The target is the DUF3298 and DUF4163 domain-containing protein from Acetobacterium wieringae: MTYNNNNIISVTQEQYRYSGGAHGNTTQTAHSFGTKTGDELLLGDLLAIPDNQISAKLTAEFQQLKNSDPRYSDIDLTAIASKLGANSPYYLTATGVCVFFNPYEVAYGAVGRVELIIPYTRTDLLVDVETLI

The starting design is a minibinder of 73 residues: KKKEAFKKIFKLILKIVFKEFKKIKKKKKKENDEEKQKVSQYKNKGPVGEVDGDKNPKEIILEIYKKLKLMIQ

The two are predicted to dock like this:
Amino acid sequence: MTYNNNNIISVTQEQYRYSGGAHGNTTQTAHSFGTKTGDELLLGDLLAIPDNQISAKLTAEFQQLKNSDPRYSDIDLTAIASKLGANSPYYLTATGVCVFFNPYEVAYGAVGRVELIIPYTRTDLLVDVETLI
Amino acid sequence: KKKEAFKKIFKLILKIVFKEFKKIKKKKKKENDEEKQKVSQYKNKGPVGEVDGDKNPKEIILEIYKKLKLMIQ
């Protein structure tokens, strides 16, 4: 693994909202910053993919997730493809870049947040973190 | 140089956090809703810490500062 430790900071913010139904709804926002410049980094900045291919390439990853994870068997790939782009929300985890959709965006609310983790080992999809300085 | 990046990131995080506080406060005033806010910080190896958004603003600012300083320095 060639990641540069502490090179990027991701910040997530969750908001729980209850408006009288059986349960509330949690939404998440996320922003990431390079620690050397302090500049915000967009999803497209982390991808080794031209911006016009982001939707197609990442939708294929969500399709694999739909096929392999029972939690996500009912996610709406057409909605996903229409929403994905260089500025789609994401945050960094220990194992990869997590691209997500909030509840109700691409699935029924019972599914909750829909998350795809792109492992850092996917050099076909992700740039080396050091190139983002 | 790191001090300037730290200040820039800290300012941006505070702006994001308190923008959402204004949004939550506005909705509670207009609706009978319960809203809670949680701020998490991550680096490329996973989350570093969490800040409870229900604290008073001075406590939130201090917690964010402390956690960000550990991550960058």
């Amino acid at each position: 693994m060639t990641y540069n430790n502490n090179n990027i900071i991701s910040v997530t913010q969750e908001q729980y909202r209850y408006s009288g139904g059986a349960h509330g709804n949690t939404t998440q926002t996320a922003h990431s910053f390079g620690t050397k410049t302090g500049d915000e980094l967009l999803l497209g900045d982390l991808l080794a993919i031209p911006d016009n291919q982001i939707s197609a390439k990442l939708t294929a990853e969500f399709q694999q997730l739909k096929n392999s994870d029972p939690r996500y068997s009912d996610i709406d790939l057409t909605a996903i493809a229409s929403k994905l782009g260089a500025n789609s929300p994401y945050y960094l985890t220990a194992t990869g870049v997590c691209v997500f959709f909030n509840p109700y965006e691409v699935a029924y609310g019972a599914v909750g947040r829909v998350e795809l983790i792109i492992p850092y080992t996917r050099t076909d999809l992700l740039v080396d973190v050091e190139t983002l300085i | 140089k790191k001090k300037e990046a730290f200040k820039k990131i800290f300012k941006l995080i505070l702006k994001i956090v308190f923008k959402e506080f204004k949004k939550i406060k506005k909705k509670k005033k207009k609706e009978n809703d319960e809203e809670k806010q949680k701020v998490s910080q991550y680096k490329n190896k996973g989350p570093v810490g969490e800040v409870d958004g229900d604290k008073n603003p001075k406590e939130i600012i201090l917690e964010i500062y402390k956690k960000l300083k550990l991550m960058i320095q």

The site centres on a stretch of target strand from Ile8 to Tyr18. Other strands supply Thr29, His31, Phe33 and Tyr91, and loops add Asn7, Ser19, Thr35 to Asp39, Thr93 and Ala94. Every structure and every verdict on binding here comes from computation, not measurement.

## Step 1: Position 72

The starting design, our running best for now, has no reliable placement on the target. What happens with Ile72 to Phe, in its second helix?

Result: The ranking is about the same, and Ile72 stays. The larger aromatic side chain leaves the placement just as uncertain, so there are no contacts to compare.

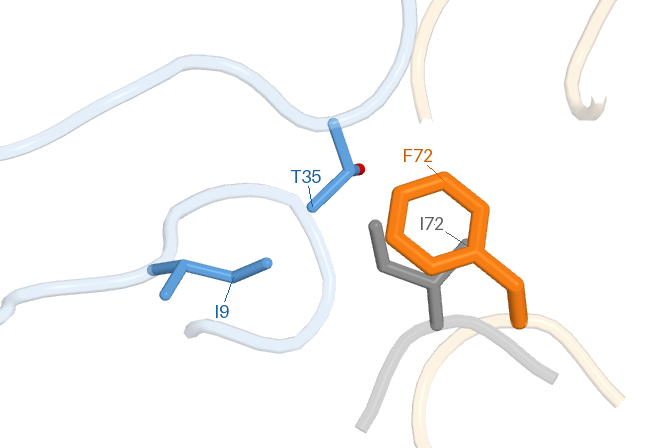
Ile72 to Phe, with the old side chain in gray, the new one in orange, and target Ile9 and Thr35 in blue. These views use one predicted model apiece and draw its polar contacts as dashes; the text counts only contacts that most of the models share.

## Step 2: Position 12

How does Leu12 to Gln, a polar replacement in the binder's first helix, fare?

Result: The prediction is essentially unchanged, and Leu12 remains. The variant does take up a defined position, with Gln12 against target Phe33 and hydrogen bonded to the backbone of target Gly38, but these contacts bring no advantage in rank.

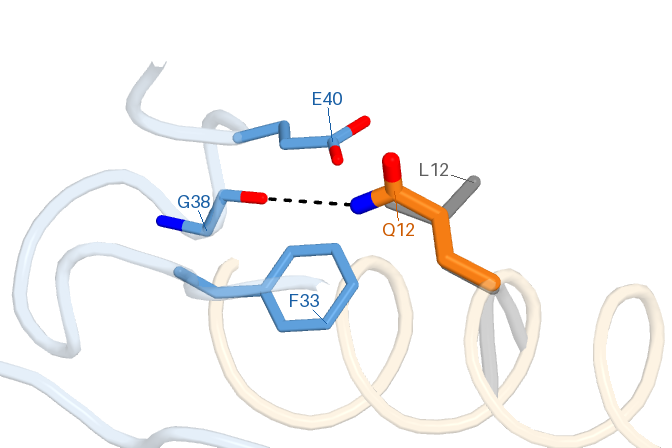
Leu12 to Gln, with target Phe33, Gly38 and Glu40.

## Step 3: Positions 24 and 45

What follows from pairing Ile24 to Phe, in the first helix, with Lys45 to Gly, in a loop?

Result: The design ranks better and becomes the running best. Previously unplaced, the binder now rests Phe24 against target Gln15 and Arg17, with a backbone hydrogen bond to the arginine. Gly45 only grazes target Thr93 and Ala94. The ring may offer a broad surface to those long side chains, and glycine may let the loop turn more easily, but neither replacement is tested alone.

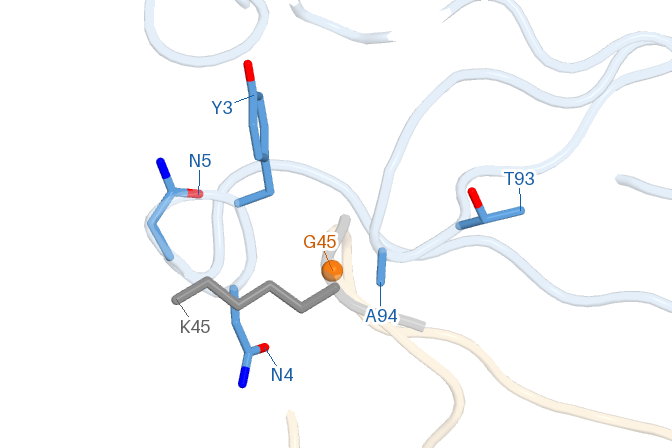
Lys45 to Gly, with target Tyr3, Asn4, Asn5, Thr93 and Ala94.

## Step 4: Positions 24 and 42

What if Phe24 to Tyr comes together with Tyr42 to Met, in the binder's strand?

Result: This is a poorer predicted binder, and both replacements are dropped. In the running best, Phe24 meets target Gln15 and Arg17, while Tyr42 pairs backbones with target Ser10 and lies against Ser10, Thr12 and Tyr91. The variant cannot be placed reliably, so contacts cannot show whether the added hydroxyl or the lost ring matters more.

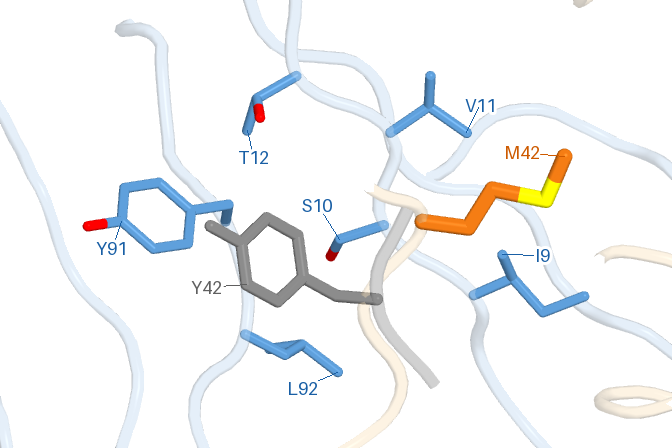
Tyr42 to Met, with target Ser10, Thr12 and Tyr91 among the residues shown.

## Step 5: Position 9

Ile9 to Leu moves a branch within one side chain of the binder's first helix. How does the prediction respond?

Result: The design ranks far worse, so the isoleucine stays. Binder Ile9 sits against target Phe33 and Gly38, whereas the leucine variant has no dependable position. Since both residues are hydrophobic and equal in size, shape is the likely issue.

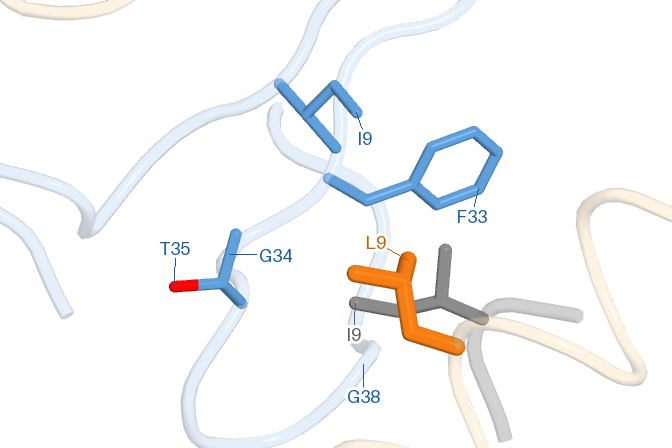
Binder Ile9 to Leu, with target Ile9, Phe33, Gly34, Thr35 and Gly38.

## Step 6: Positions 20 and 35

Glu20 to Asn, in the first helix, and Glu35 to Val, in the strand, each remove a negative charge. Where does that leave the binder?

Result: It comes out ahead in the prediction, and both replacements are carried forward. Asn20 keeps the glutamate's contact with target Gln13 and backbone hydrogen bond to Gln15, and adds hydrogen bonds to target Gln13 and Thr29. Val35 still touches target Arg17 but gives up a salt bridge, and binder Glu34 stops resting on target Tyr18. An amide can both donate and accept hydrogen bonds, which may suit this polar patch, though the credit cannot be divided.

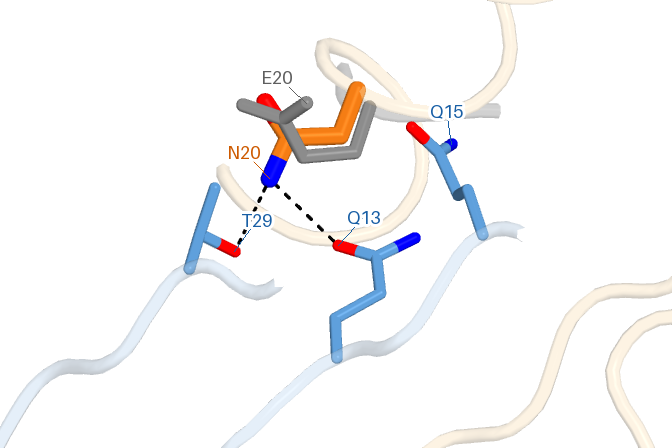
Glu20 to Asn, with target Gln13, Gln15 and Thr29.

## Step 7: Position 41

What does Gln41 to Leu do in the binder's strand?

Result: It brings a large predicted gain and joins the running best. Both residues lie against target Val11, but leucine meets that nonpolar side chain with hydrocarbon, probably avoiding the cost of partly burying an amide. Binder Leu68 also gains contact with target Ile9.

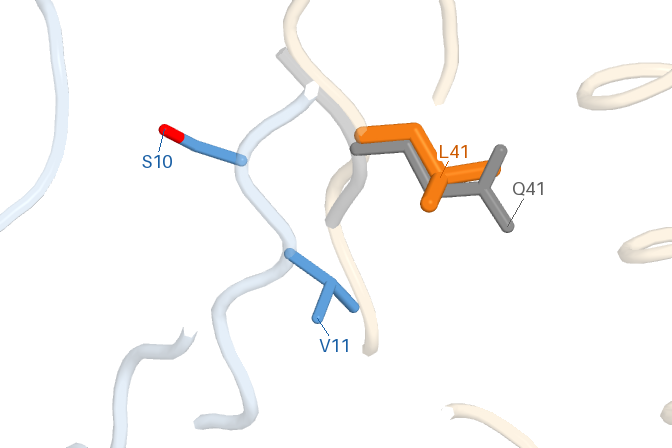
Gln41 to Leu, with target Ser10 and Val11.

## Step 8: Positions 13 and 31

How do Ile13 to Tyr, in the first helix, and Glu31 to Ser, in a loop, fare together?

Result: They come out far behind in the prediction and are discarded. Ile13 touches both Val11 and Phe33 of the target, while Tyr13 keeps only Val11. Binder Val17 loses its hold on target Gln13, and Phe24 its packing against target Arg17. Ser31 brushes that arginine, where Glu31 has no lasting contact. The bulky tyrosine may displace the helix, although this step does not isolate it.

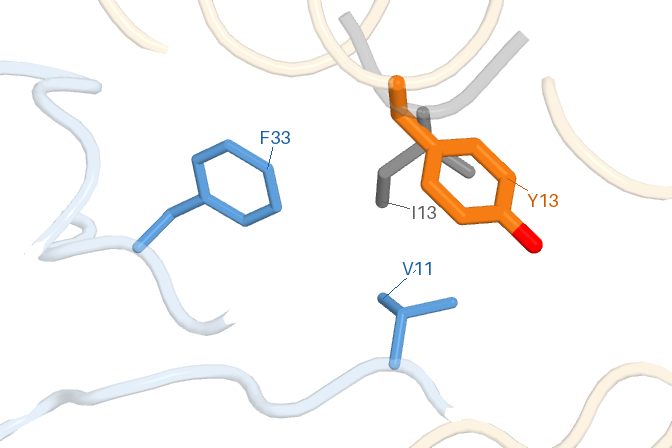
Ile13 to Tyr, with target Val11 and Phe33.

## Step 9: Position 9

What about Ile9 to His, which puts a polar ring on the binder's first helix?

Result: The predicted loss is large, and isoleucine is retained. Histidine keeps the contacts with target Phe33 and Gly38, adds Thr35, and hydrogen bonds to the target backbone at Gly34 and Gly38. Yet binder Ala5, Val17 and Leu68 lose their packing against target Thr37, Gln13 and Ile9, respectively. The new local bonds seem to come at the expense of the wider fit.

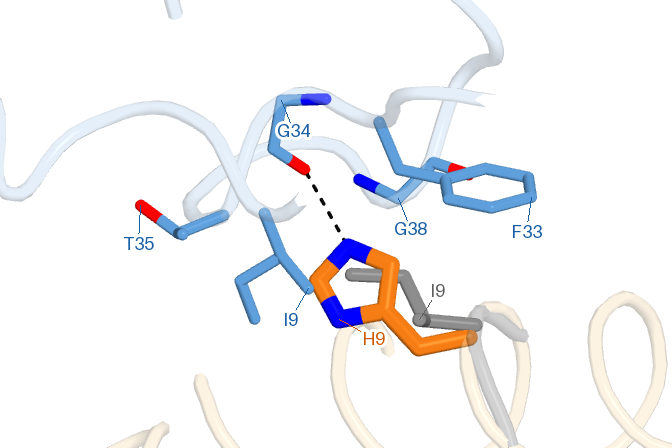
Binder Ile9 to His, with target Ile9, Phe33, Gly34, Thr35 and Gly38.

## Step 10: Position 33

Asp33 to Arg reverses a charge in the loop just before the binder's strand. What is the effect?

Result: The replacement is expected to reduce affinity sharply and is not kept. Asp33 forms a salt bridge with target Arg17 and a hydrogen bond with target Ser19. Arg33 still touches the serine but loses both bonds and brings its positive charge near Arg17, suggesting repulsion. Hydrogen bonds from binder Asn20 to target Thr29 and from binder Phe24 to Arg17 also disappear.

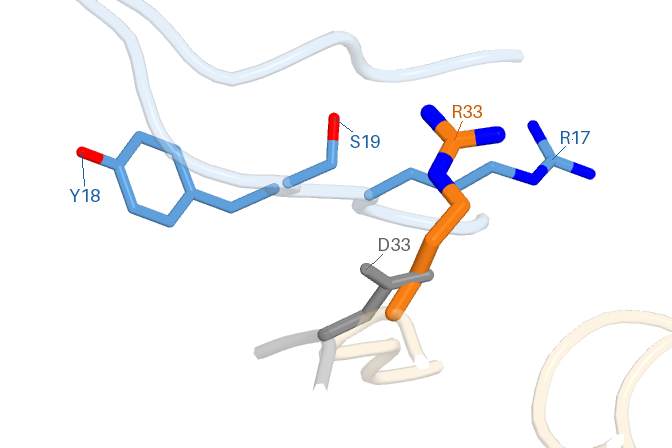
Asp33 to Arg, with target Arg17, Tyr18 and Ser19.

## Step 11: Position 40

Does Ser40 to Tyr, in the binder's strand, shift the ranking?

Result: The designs rank about level, so Ser40 stays. Either residue pairs its backbone with target Thr12. The ring adds contact with target Glu14, but binder Lys38 loses its salt bridge to that residue, and the two effects may cancel.

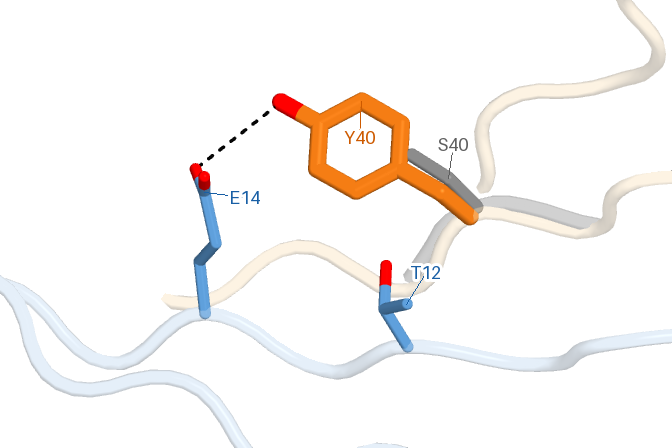
Ser40 to Tyr, with target Thr12 and Glu14.

## Step 12: Position 40

And how does Ser40 to Glu compare with the running best?

Result: It ranks worse and is set aside. The backbone pairing with target Thr12 survives, but glutamate adds no contact, and binder Leu68 parts from target Ile9. An acid near target Glu14 could be unfavorable, though the contacts do not establish a cause.

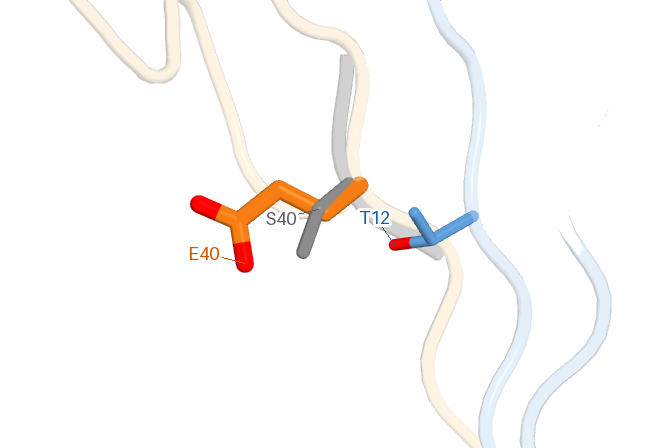
Ser40 to Glu, with target Thr12.

## Step 13: Positions 9 and 31

What happens when the binder takes Ile9 to Val along with Glu31 to Asn?

Result: The prediction hardly moves, and the running best stands. Val9 preserves the contacts with target Phe33 and Gly38, while loop position 31 makes no lasting contact either way. Valine, like isoleucine and unlike leucine or histidine, branches right next to the backbone, which may be the shape this spot prefers.

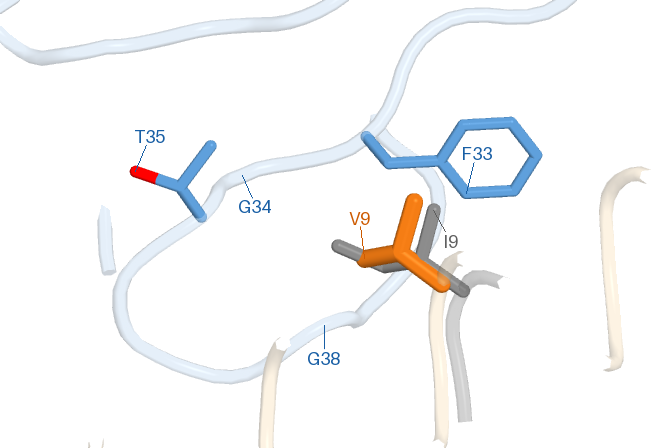
Binder Ile9 to Val, with target Phe33, Gly34, Thr35 and Gly38.

## Step 14: Positions 27 and 35

How does the design respond to Lys27 to Glu, in a loop, plus Val35 to Ala, in the strand?

Result: There is no clear predicted gain or loss, and neither is adopted. Lys27 only skims target Arg17, whereas Glu27 forms a salt bridge with it. Ala35 trades the valine's packing on that arginine for a light touch on target Tyr16 and Arg17. These effects may offset each other, and even new hydrogen bonds from binder Lys43 and Asn44 to the target's Asn5 to Asn7 stretch leave the rank level.

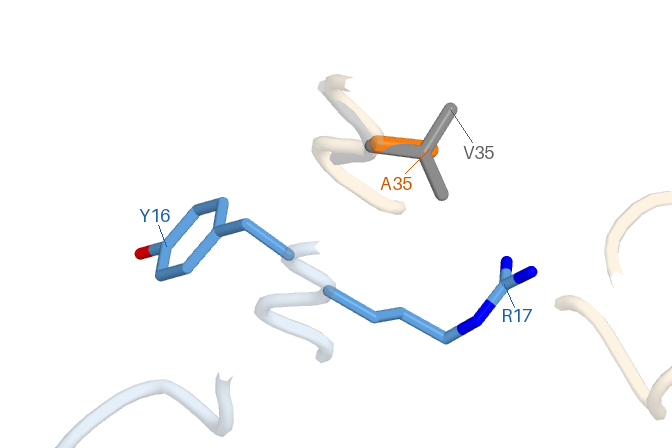
Val35 to Ala, with target Tyr16 and Arg17.

## Step 15: Position 33

Asp33 to Trp puts a large, neutral side chain in the binder's loop. Where does it rank?

Result: The variant is a poorer predicted binder, so Asp33 remains. Tryptophan lies against target Arg17 and Ser19 without the aspartate's salt bridge or hydrogen bond. Backbone hydrogen bonds from binder Asn20 and Phe24 are lost too. The setback is milder than with arginine, consistent with removal of the negative charge costing less than its reversal.

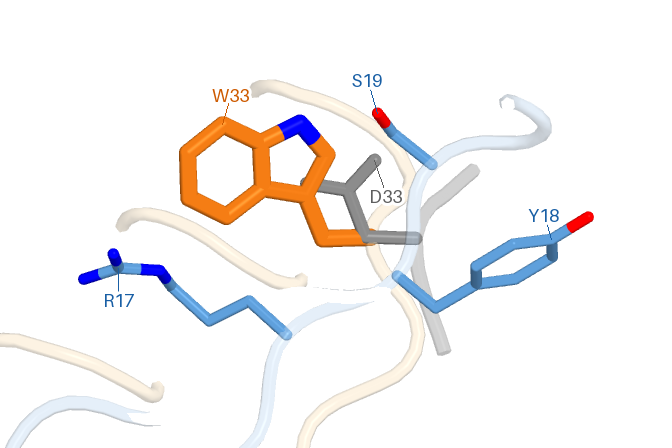
Asp33 to Trp, with target Arg17, Tyr18 and Ser19.

## Step 16: Positions 39 and 44

What comes of Val39 to Asn, in the strand, with Asn44 to His, in the following loop?

Result: The pair ranks far worse and is dropped. Asn39 hydrogen bonds to target Gln13 where valine rests against it. His44 keeps the backbone pairing with target Ile8, but exchanges the asparagine's further bond there, and its contact with target Asn7, for contacts with target Tyr120 and Val129. The first helix also loosens, with Ile13 leaving target Phe33. Either replacement could be responsible.

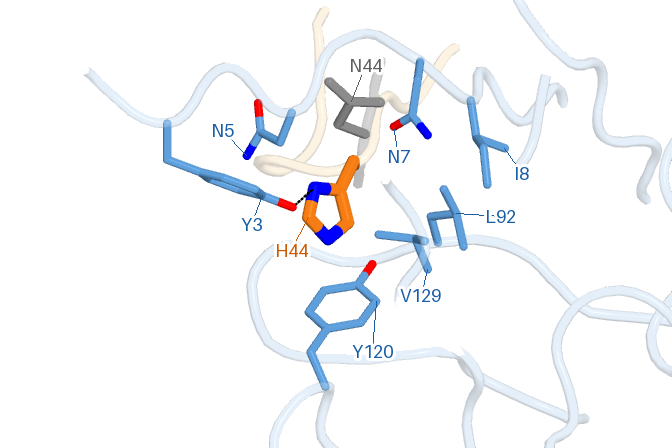
Asn44 to His, with target Asn7, Ile8, Tyr120 and Val129 among the residues shown.

## Step 17: Positions 41 and 45

Leu41 to Trp and Gly45 to His enlarge residues in the binder's strand and loop. How do they fare?

Result: A large predicted loss follows, and neither is kept. Trp41 still meets target Val11, while His45 swaps the glycine's backbone bond with target Ala94 for hydrogen bonds to target Asn6 and Glu130. Despite some new contacts elsewhere, binder Tyr42 and Leu68 lose their packing on target Ser10 and Ile9. Added bulk at either position may shift the fit.

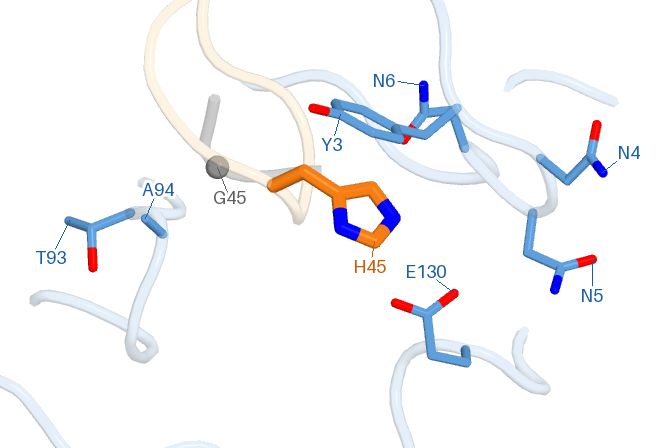
Gly45 to His, with target Asn6, Thr93, Ala94 and Glu130 among the residues shown.

## Step 18: Positions 21 and 31

What is the effect of Phe21 to Tyr, in the first helix, combined with Glu31 to Ser?

Result: The variant roughly ties with the running best, which stays. Either ring only brushes target Gln13 and Gln15, and position 31 remains without a stable contact. Elsewhere, binder Ile9 gains target Thr35, while binder Val17, Tyr42 and Leu68 lose some packing. Since Ser31 is tolerated here, Tyr13 looks the likelier cause of the loss in step 8.

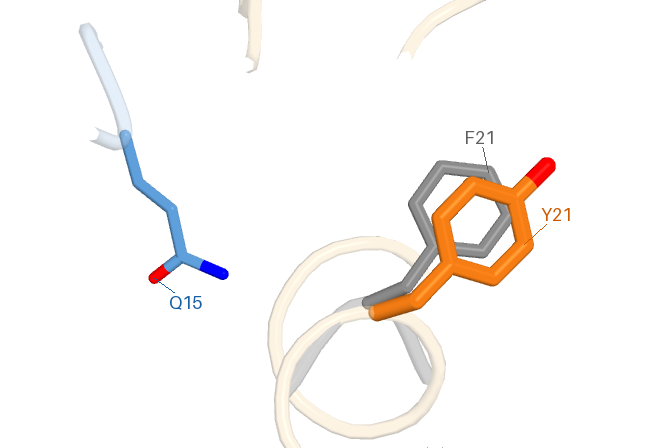
Phe21 to Tyr, with target Gln15.

## Step 19: Position 53

What does Gly53 to Leu, which gives a binder loop a hydrophobic side chain, do?

Result: It is expected to enhance affinity and enters the running best. Gly53 has no lasting target contact, and Leu53 only just reaches target Gln13. Binder Ile72 gains contact with target Thr35, Lys38 trades its salt bridge with target Glu14 for packing, and Val17 stops packing against Gln13. These contacts do not clearly explain the gain, though leucine may restrict a flexible loop.

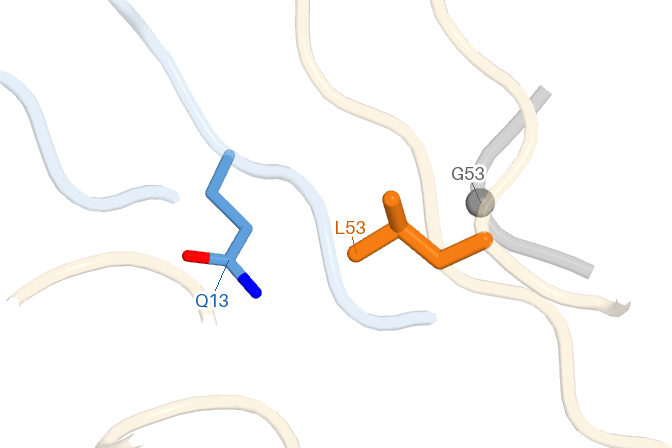
Gly53 to Leu, with target Gln13.

## The design and its target

The overall best design is: KKKEAFKKIFKLILKIVFKNFKKFKKKKKKENDEVKQKVSLYKNGGPVGEVDLDKNPKEIILEIYKKLKLMIQ

It carries Glu20 to Asn, Ile24 to Phe, Glu35 to Val, Gln41 to Leu, Lys45 to Gly and Gly53 to Leu. It ranks far better than the start, and its interface is predicted with confidence.

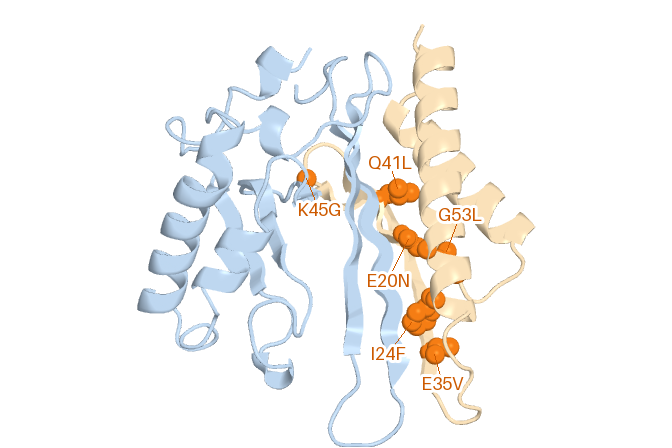
The whole final complex, with the target in pale blue, the binder in pale orange and the side chains that differ from the start as orange spheres.

The predictions favor a binder that pairs its backbone, through alternate residues from Glu34 to Asn44, with the target strand from Tyr18 back to Ile8. Around target Val11 and Phe33 they favor moderately sized hydrophobic side chains: leucine at binder position 41, isoleucine at 13, and isoleucine or valine at 9.

Along the polar part of the site, they favor binder Asp33 facing target Arg17 and Ser19. Binder Asn20 near target Gln13 and Thr29, Phe24 and Val35 against target Arg17, and Tyr42, Asn44 and Gly45 at the strand's far end are supported too, though only by paired replacements. Leu53 helps in the prediction with little direct contact.

The replacements to avoid, by the same predictions, are leucine or histidine at binder position 9, arginine or tryptophan at 33, glutamate at 40, and possibly large rings at 13, 41, 44 and 45. Extra hydrogen bonds at one position do not appear to compensate for a poorer fit along the rest of the helix and strand.